# Mutating a minibinder against a LysR substrate-binding domain

The target is a LysR substrate-binding domain-containing protein from Acetobacteraceae.

Target sequence: MGVQGSIPPGRISAILESYSLAQPGISFTYRDNAKKELLQALKQEEIDLAIMTLPLPGSMVATTPLWSDRVVAIMPVGHPIAQVGTASWAELHDRTFLIGKDDTGEELLALLMRKMRQAGFVPMTRQEAVRSLRVVALAANGSGIALLPDAWLGFLPGAIRERIAIVEVIDGDGFPHFAYGAAWHRERCPPAARTVIRVLERQATAF

Starting binder: MLEIIIYYIDEEGYVLVLAFLEAKDEEELKEVVEEFLKENPEYSDKELKIFAYYGDNNIPDIHVILKKKN

Predicted complex (target, then binder):
């Protein structure tokens, strides 16, 4: 089984528990890879099942949705925008956004560009030479605004959490989000993998 | 209908958006990108990146990196 590196530890724990329920008494290995590498591994039959962001390209892979995580904005405590606790994309448009140099950073950039374009703006963005979780430390120091899936918030160090404000981004009548799903080769889904998929789908209604 | 963003990241890490384009499908996407490169040869030596999205997807349906080299 493959798990995309952008998936936070709490979600990984739930996935592993669901897998153990579906395959009791069987140990398994998983790989923590970029989305592109997981898709290649499915194509080459190196893995039978992957968990990653949706949508996926092409017709070679079948998918089923599992859960969504909201994406929040992170800025220093006391930032003027943070006083209400919410902000629109228009209210954020003239600020510099920071993204990490990893798979998560690219997906956050894609979301940011999409949402800002829909709001009529081009975001000002800088890619930092660190992974996305460490970008939060740069945002805490006032270098710019970070984006993060809300499922990661519980894993931030207390020293960092005391220095940041978490702002909900208003996106029309909802919030920006990442959708996650299970993925497998459309023509080659082993019975064991299909059992795991059904357990994951059942558990996803509880997420 | 694909909504297309062409960008690159400079040596300082700044993300520079070059174009917003549209295409009906992946085949037309290829044609539209080729036309962009013809009209903007100054970017031929840059590592251009392309996000293409169907509908209201937050994650691109297609993500392409255009590399000039072997």
């Amino acid at each position: 089984m493959g798990v995309q590196g952008s998936i936070p530890p709490g979600r990984i724990s739930a996935i592993l528990e669901s897998y153990s329920l579906a395959q009791p008494g069987i140990s398994f290995t998983y790989r923590d890879n970029a989305k592109k590498e997981l898709l290649q591994a499915l194509k080459q039959e190196e893995i039978d099942l992957a968990i990653m962001t949706l949508p996926l390209p092409g017709s070679m892979v079948a998918t089923t949705p599992l859960w969504s995580d909201r994406v929040v904005a992170i800025m220093p405590v006391g930032h003027p925008i943070a006083q209400v606790g919410t902000a629109s994309w228009a209210e954020l448009h003239d600020r510099t956004f920071l993204i990490g140099k990893d798979d998560t950073g690219e997906e956050l950039l894609a979301l940011l560009m999409r949402k800002m374009r829909q709001a009529g703006f081009v975001p000002m963005t800088r890619q930092e030479a660190v992974r996305s979780l460490r970008v939060v430390a740069l945002a805490a120091n006032g270098s710019g605004i970070a984006l993060l899936p809300d499922a990661w918030l519980g894993f931030l160090p207390g020293a960092i959490r005391e220095r940041i404000a978490i702002v909900e981004v208003i996106d029309g009548d909802g919030f920006p989000h990442f959708a996650y799903g299970a993925a497998w080769h459309r023509e080659r889904c082993p019975p064991a993998a299909r059992t795991v998929i059904r357990v994951l789908e059942r558990q996803a209604t509880a997420f | 209908m694909l909504e297309i963003i062409i960008y690159y990241i400079d040596e300082e890490g700044y993300v520079l958006v070059l174009a917003f384009l549209e295409a009906k499908d992946e085949e037309e996407l290829k044609e539209v990108v080729e036309e962009f490169l013809k009209e903007n040869p100054e970017y031929s030596d840059k590592e251009l990146k392309i996000f293409a999205y169907y509908g209201d997807n937050n994650i691109p349906d297609i993500h392409v990196i255009l590399k000039k080299k072997n």

All structures and binding effects described here are computed predictions, not measurements.

## N57Y/N58D/D61L

Binder Asn57 touches target Pro55, Asn58 hydrogen-bonds to target Lys115, and Asp61 only grazes the target's Pro55 and Pro57. With all three mutated, computed binding goes up, and this becomes the working design.

Tyr57 additionally reaches target Leu54 and Ala179, Asp58 forms a salt bridge with Lys115, and Leu61 covers target Pro55, Leu56 and Pro57. Charge pairing and nonpolar burial probably help, though their contributions cannot be separated.

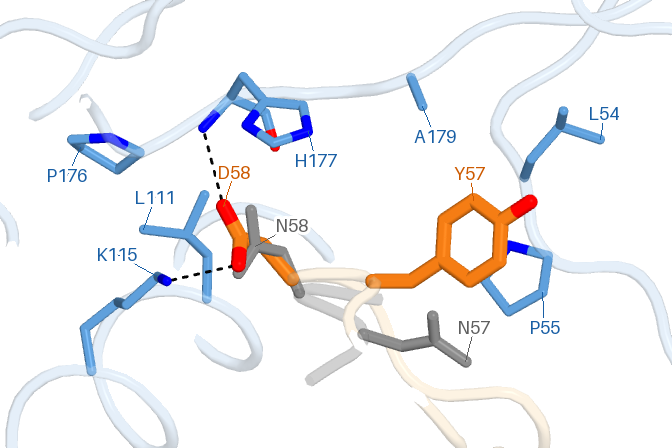
N58D and N57Y near target Leu54, Pro55 and Lys115, with old side chains gray, new ones orange and target residues blue. Throughout, dashed lines are the polar contacts of just the one model drawn; the description keeps to bonds found in a majority of the models.

## Y7R/I59L/P60E

Binder Tyr7 lies against target Leu109 and Met113, Ile59 against target Glu107 and Phe178, and Pro60 against target Ala110. Computed binding drops sharply.

The model cannot place this variant reliably, so its contacts are unknown. Putting charges against nonpolar surface and losing proline's rigidity are plausible costs.

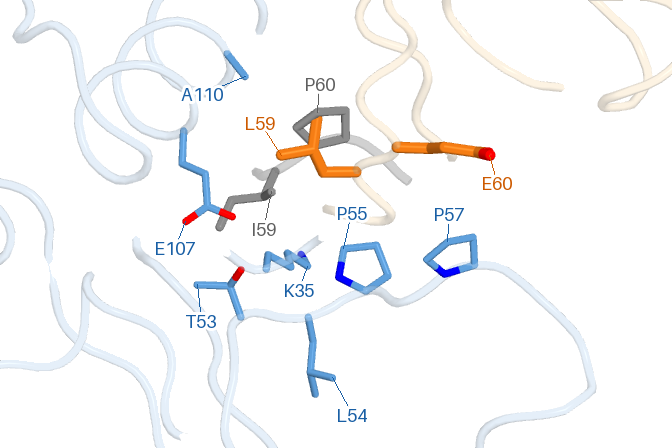
I59L and P60E, laid onto the working design's pose, near target Glu107 and Ala110.

## Y14W/F51A/Y53F

Binder Tyr14 touches target Arg126, and Phe51 covers target Leu109, Ala110 and Met113. Binder Tyr53 meets target Arg114 and Ala110, hydrogen-bonding to the latter's backbone. The variant is more likely to bind, by the model, and becomes the working design.

Trp14 extends to target Thr96 and Thr125. Ala51 has little contact, Phe53 keeps its packing without the hydrogen bond, and binder Val17 now reaches Met113. The broader ring at 14 may outweigh the losses, or the smaller residue at 51 may let the sheet settle.

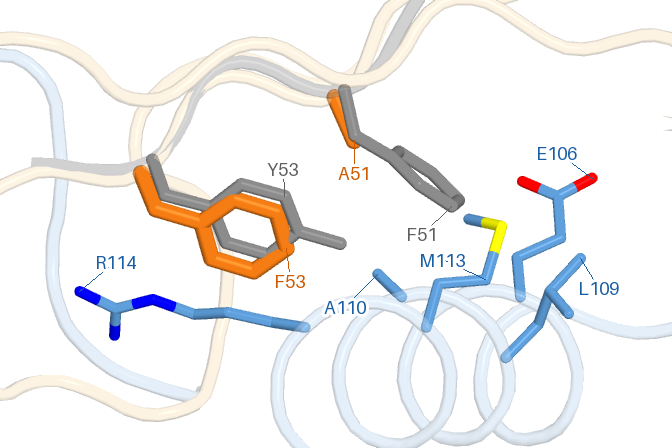
Y53F and F51A beside target Leu109, Ala110, Met113 and Arg114.

## V15T/K49Q/Y57N

Binder Val15 touches target Leu109 and Thr125, Lys49 pairs with target Glu106, and Tyr57 covers target Leu54, Pro55 and Ala179. Computed binding falls steeply.

Thr15 keeps its backbone hydrogen bond to Thr125 but loses the packing there, Gln49 gives up the salt bridge, and Asn57 rests against Pro55 alone. Any of these losses could matter.

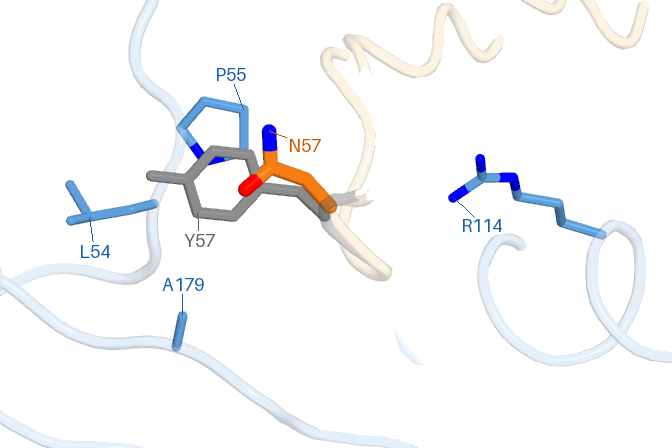
Y57N beside target Leu54, Pro55 and Ala179.

## V17W/F53Q/D58E

Binder Val17 contacts target Met113 and Val122, Phe53 meets target Ala110 and Arg114, and Asp58 engages target Leu111, Lys115 and His177. By the model, the variant is much less likely to bind.

Trp17 gains contacts, but Gln53 leaves Ala110, and Glu58 loses Leu111 and its hydrogen bonding to His177. Glu58 now pairs with Arg114, which binder Glu3 and Gly55 release, suggesting a disrupted polar network.

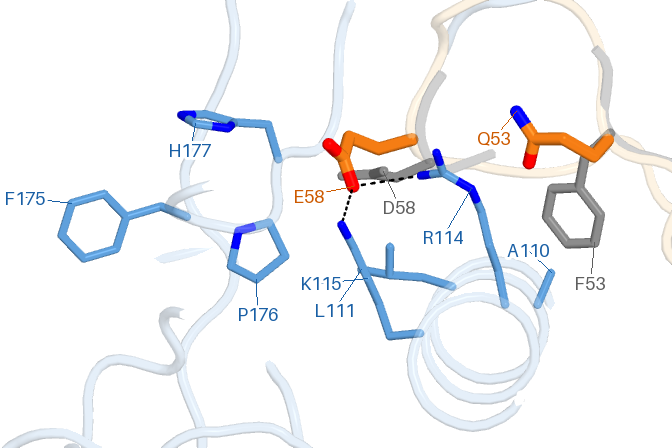
D58E and F53Q near target Ala110, Arg114, Lys115 and His177.

## V17M/F53K/P60V

Binder Val17 sits on target Met113 and Val122, while binder Phe53 and Pro60 share target Ala110. Replacing them sends computed binding far down.

Met17 trades Val122 for target Pro123, and Val60 retains Ala110. Lys53 puts a positive charge beside target Arg114, which loses its hydrogen bonds to the binder's loop backbone. Repulsion is a likely contributor.

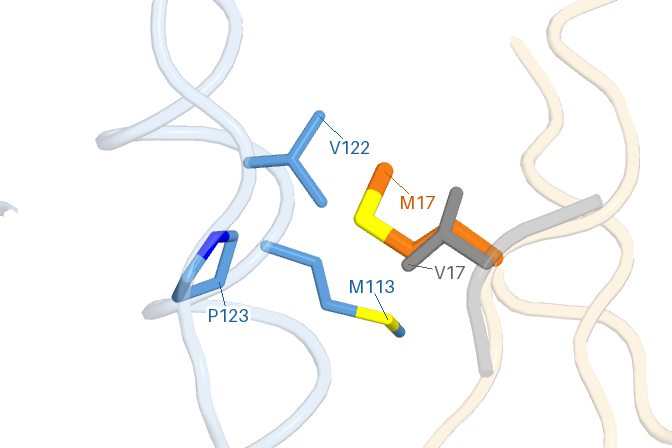
V17M among target Met113, Val122 and Pro123.

## I9L/D58E/L61V

Binder Ile9 touches target Gln127, Asp58 lies against target Leu111 and Lys115, and Leu61 spans target Pro55 to Pro57. Computed binding goes down.

Leu9 keeps its contact. Glu58 preserves the Lys115 salt bridge but leaves Leu111, Val61 misses target Leu56, and binder Tyr57 loses some packing. Matching the charge may not be enough when the fit changes.

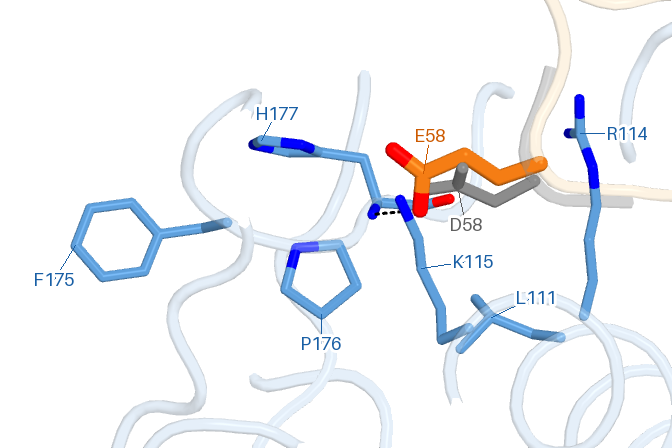
D58E near target Leu111, Lys115, Pro176 and His177.

## V15A/I59F/L61Q

Binder Val15 meets target Leu109 and Thr125, Ile59 sits among target Thr53, Glu107 and Phe178, and Leu61 covers target Pro55 to Pro57. The model makes binding far less likely.

Phe59 keeps the same partners, but Ala15 loses its packing against Thr125 and Gln61 scarcely reaches the prolines. Reduced nonpolar contact is a likely cause.

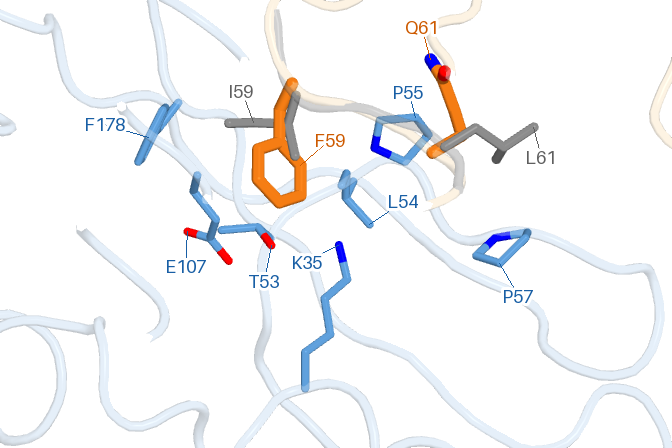
I59F and L61Q near target Pro55, Pro57, Glu107 and Phe178.

## Y7F/Y57W/D58S

Binder Tyr7 covers target Leu109 and Met113, Tyr57 covers target Leu54, Pro55 and Ala179, and Asp58 pairs with target Lys115. A large fall in computed binding follows.

Both new rings retain their partners, whereas Ser58 cannot form the salt bridge, and binder Leu61 slips off target Leu56. The missing charge is the main suspect, although it is not tested alone.

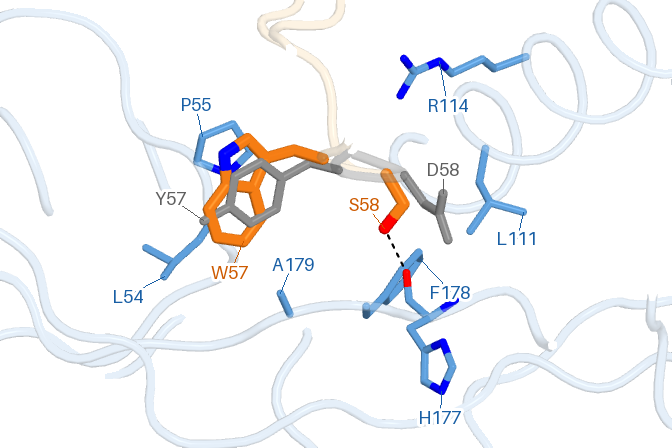
D58S and Y57W near target Leu54, Pro55, Leu111 and His177.

## E12W/W14D/I59M

Binder Glu12 skims target Arg126, Trp14 covers target Thr96, Thr125 and Arg126, and Ile59 contacts target Thr53, Glu107 and Phe178. Computed binding goes down substantially.

Trp12 remains peripheral, and Met59 loses Thr53. Asp14 gains a salt bridge with Arg126, which may be poor compensation for the ring's broad packing.

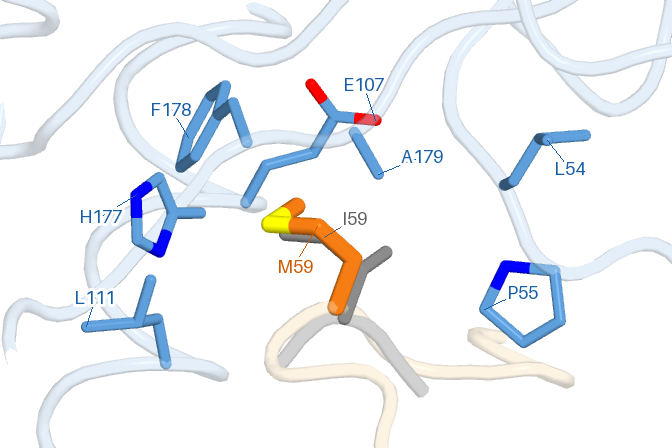
I59M near target Glu107, Leu111 and Phe178.

## F20H/A51S/Y57G

Binder Phe20 touches target Arg117 and Val122, Ala51 brushes target Ala110, and Tyr57 lies over target Leu54, Pro55 and Ala179. This variant is less likely to bind, by the model.

His20 loses Val122, and Ser51 changes little. Gly57 retains only a backbone hydrogen bond to target Arg114. Binder Ile59 picks up Leu54 and Pro55, perhaps cushioning the loss.

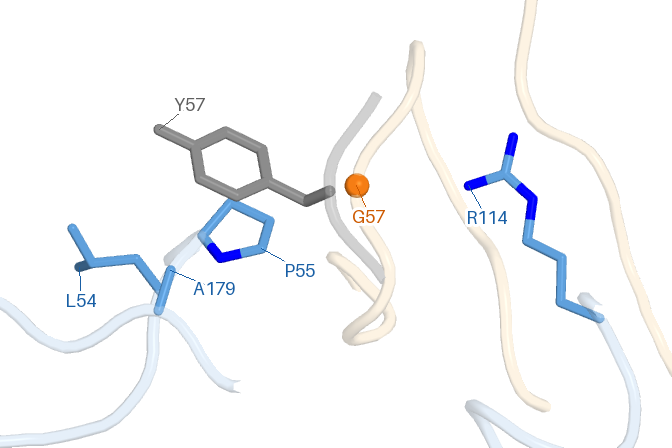
Y57G near target Leu54, Pro55, Arg114 and Ala179.

## E3V/Y7G/Y57W

Binder Glu3 pairs with target Arg114, Tyr7 rests on target Leu109 and Met113, and Tyr57 meets target Leu54, Pro55 and Ala179. Here computed binding declines steeply.

Val3 and Gly7 make no lasting contact, and Trp57 misses Ala179. Removing both a salt bridge and an aromatic ring probably hurts, and glycine may also destabilize the strand.

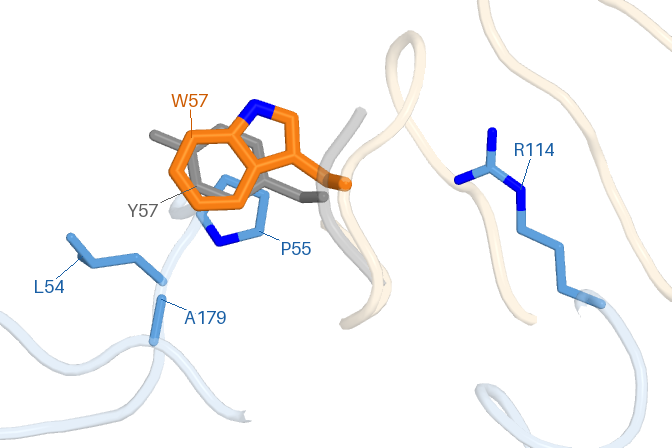
Y57W beside target Leu54, Pro55 and Ala179.

## Y7R/I9G/D58V

Binder Tyr7 contacts target Leu109 and Met113, Ile9 meets target Gln127, and Asp58 engages target Leu111, Lys115 and His177. Binding becomes much less likely in the model.

Arg7 keeps the packing and adds a salt bridge to target Glu106. However, Gly9 loses contact and Val58 retains only Leu111, and these losses apparently outweigh the gain.

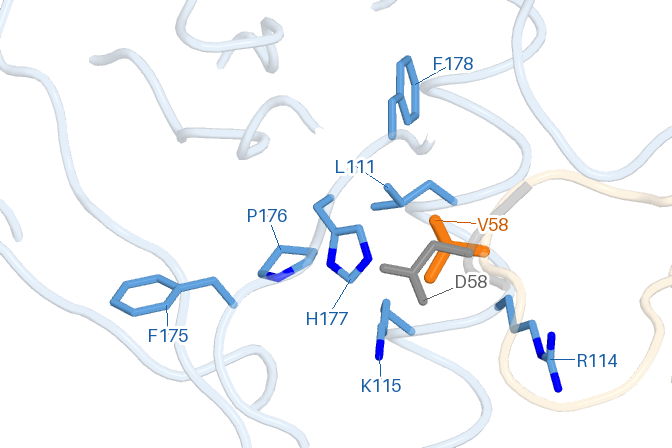
D58V near target Leu111, Lys115 and His177.

## E31K/D58N/I59N

Binder Glu31, on a helix, has no stable target contact. Binder Asp58 pairs with target Lys115, and Ile59 nestles among target Thr53, Glu107 and Phe178. Computed binding drops greatly.

Lys31 stays unengaged, Asn58 reduces the salt bridge to a hydrogen bond, and Asn59 hydrogen-bonds to Glu107. Polar groups must shed water at an interface, a cost the new bond at 59 may not repay.

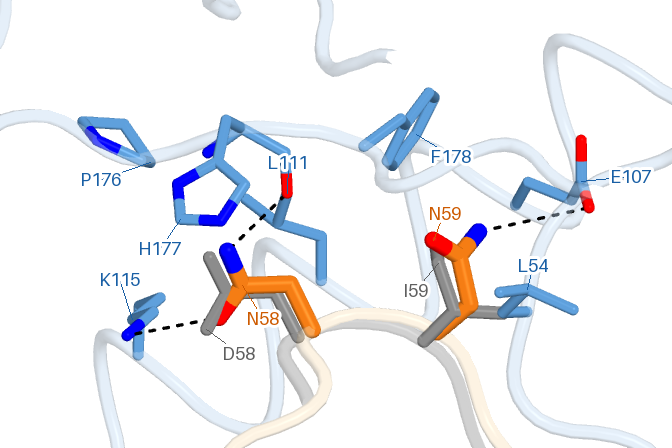
D58N and I59N near target Glu107, Lys115 and Phe178.

## E12D/W14F/F20L

Binder Glu12 grazes target Arg126, Trp14 spans target Thr96, Thr125 and Arg126, and Phe20 meets target Arg117 and Val122. The model rates this variant far less likely to bind.

Asp12 stays marginal, Phe14 keeps only Arg126, and Leu20 only Arg117. Both replacements at 14 and 20 are hydrophobic, so side-chain size seems to matter too.

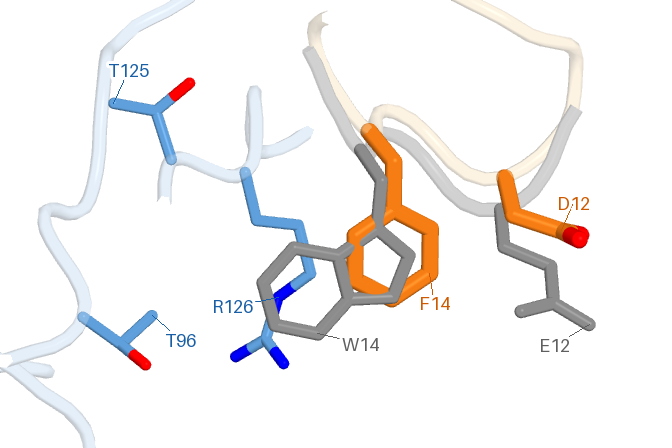
W14F and E12D beside target Thr96, Thr125 and Arg126.

## W14E/V15Y/I59D

Binder Trp14 and Val15 lie along the target strand at Thr125, while binder Ile59 contacts target Thr53, Glu107 and Phe178. Computed binding goes down sharply.

Glu14 loses contact, and the backbone hydrogen bonds to target Thr125 and Gln127 disappear, perhaps because bulky Tyr15 pushes the strands apart. Asp59 hydrogen-bonds to Thr53 but is probably repelled by Glu107.

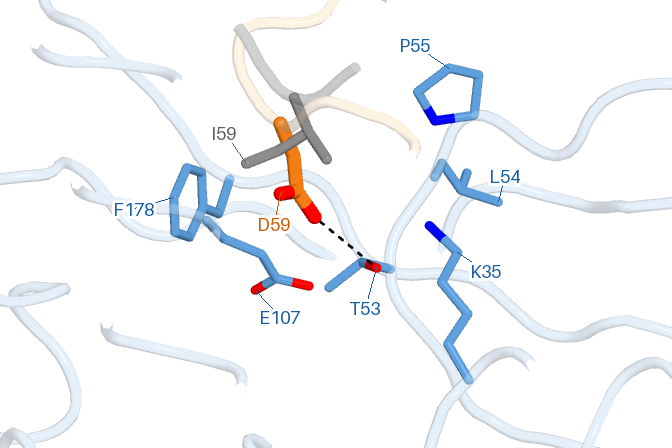
I59D near target Thr53, Glu107 and Phe178.

## V15E/F53Y/D58E

Binder Val15 touches target Leu109 and Thr125, Phe53 meets target Ala110 and Arg114, and Asp58 bonds to target Lys115 and His177. By the model, binding is far less likely.

No reliable pose emerges, so contacts cannot explain the result. Tyr53 was accommodated earlier, which makes a charge at 15 and the longer acid at 58 likelier causes.

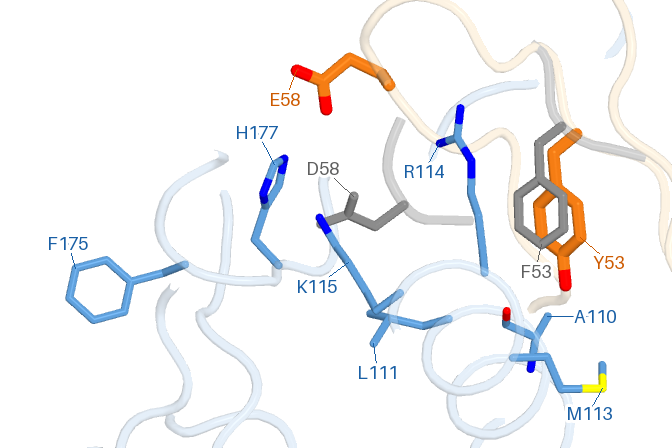
D58E and F53Y, laid onto the working design's pose, near target Ala110, Arg114 and Lys115.

## E3D/F20Y/Y57I

Binder Glu3 pairs with target Arg114, Phe20 touches target Arg117 and Val122, and Tyr57 covers target Leu54, Pro55 and Ala179. Computed binding decreases.

Asp3 and Tyr20 preserve their contacts. Ile57 keeps only Pro55 and loses the backbone hydrogen bond to Arg114, which points to position 57 without proving it.

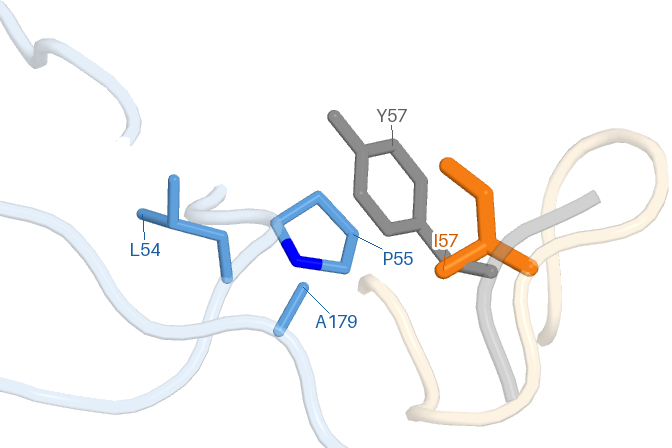
Y57I beside target Leu54, Pro55 and Ala179.

## The final design

The best design carries N57Y/N58D/D61L and Y14W/F51A/Y53F. Its computed binding is far above that of the start, and its interface is predicted with confidence.

Final binder: MLEIIIYYIDEEGWVLVLAFLEAKDEEELKEVVEEFLKENPEYSDKELKIAAFYGDYDIPLIHVILKKKN

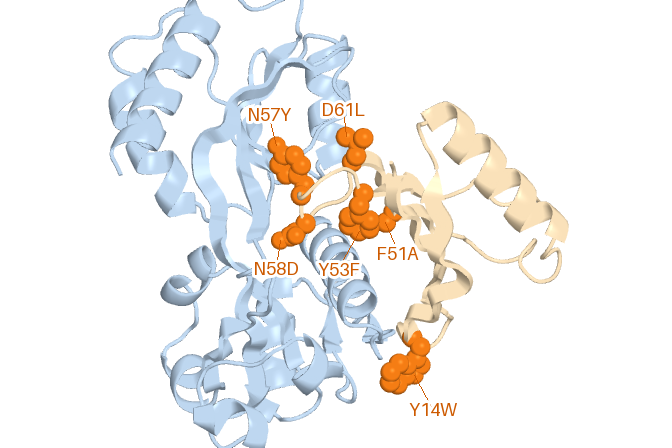
The final complex, with the target pale blue, the binder pale orange and side chains that differ from the start as orange spheres.

## What this target wants from a binder

Because mutations come in groups, preferences at single positions are inferences. The predictions favor a binder strand that pairs through the Gly13 and Val15 backbones with target Gln127 and Thr125, with a broad tryptophan at 14 and a compact valine at 15. Nearby, binder Tyr7, Val17, Phe20 and Phe53 cover the target's Leu109, Ala110, Met113 and Val122, while position 51 can be small. Binder Glu3 and Lys49 complement the charges of target Arg114 and Glu106.

In and just after the binder loop, the predictions favor tyrosine at 57 and leucine at 61 against the nonpolar patch around target Pro55, and isoleucine at 59 against target Phe178. At 58 they favor aspartate, which pairs with target Lys115 while staying against Leu111 and hydrogen-bonding to His177.

They disfavor a positive charge at binder position 53, a polar or acidic residue at 59, a neutral or longer side chain at 58, and smaller replacements for the rings at 14, 20 and 57. A new salt bridge or hydrogen bond is not enough to raise computed binding in variants that give up these features.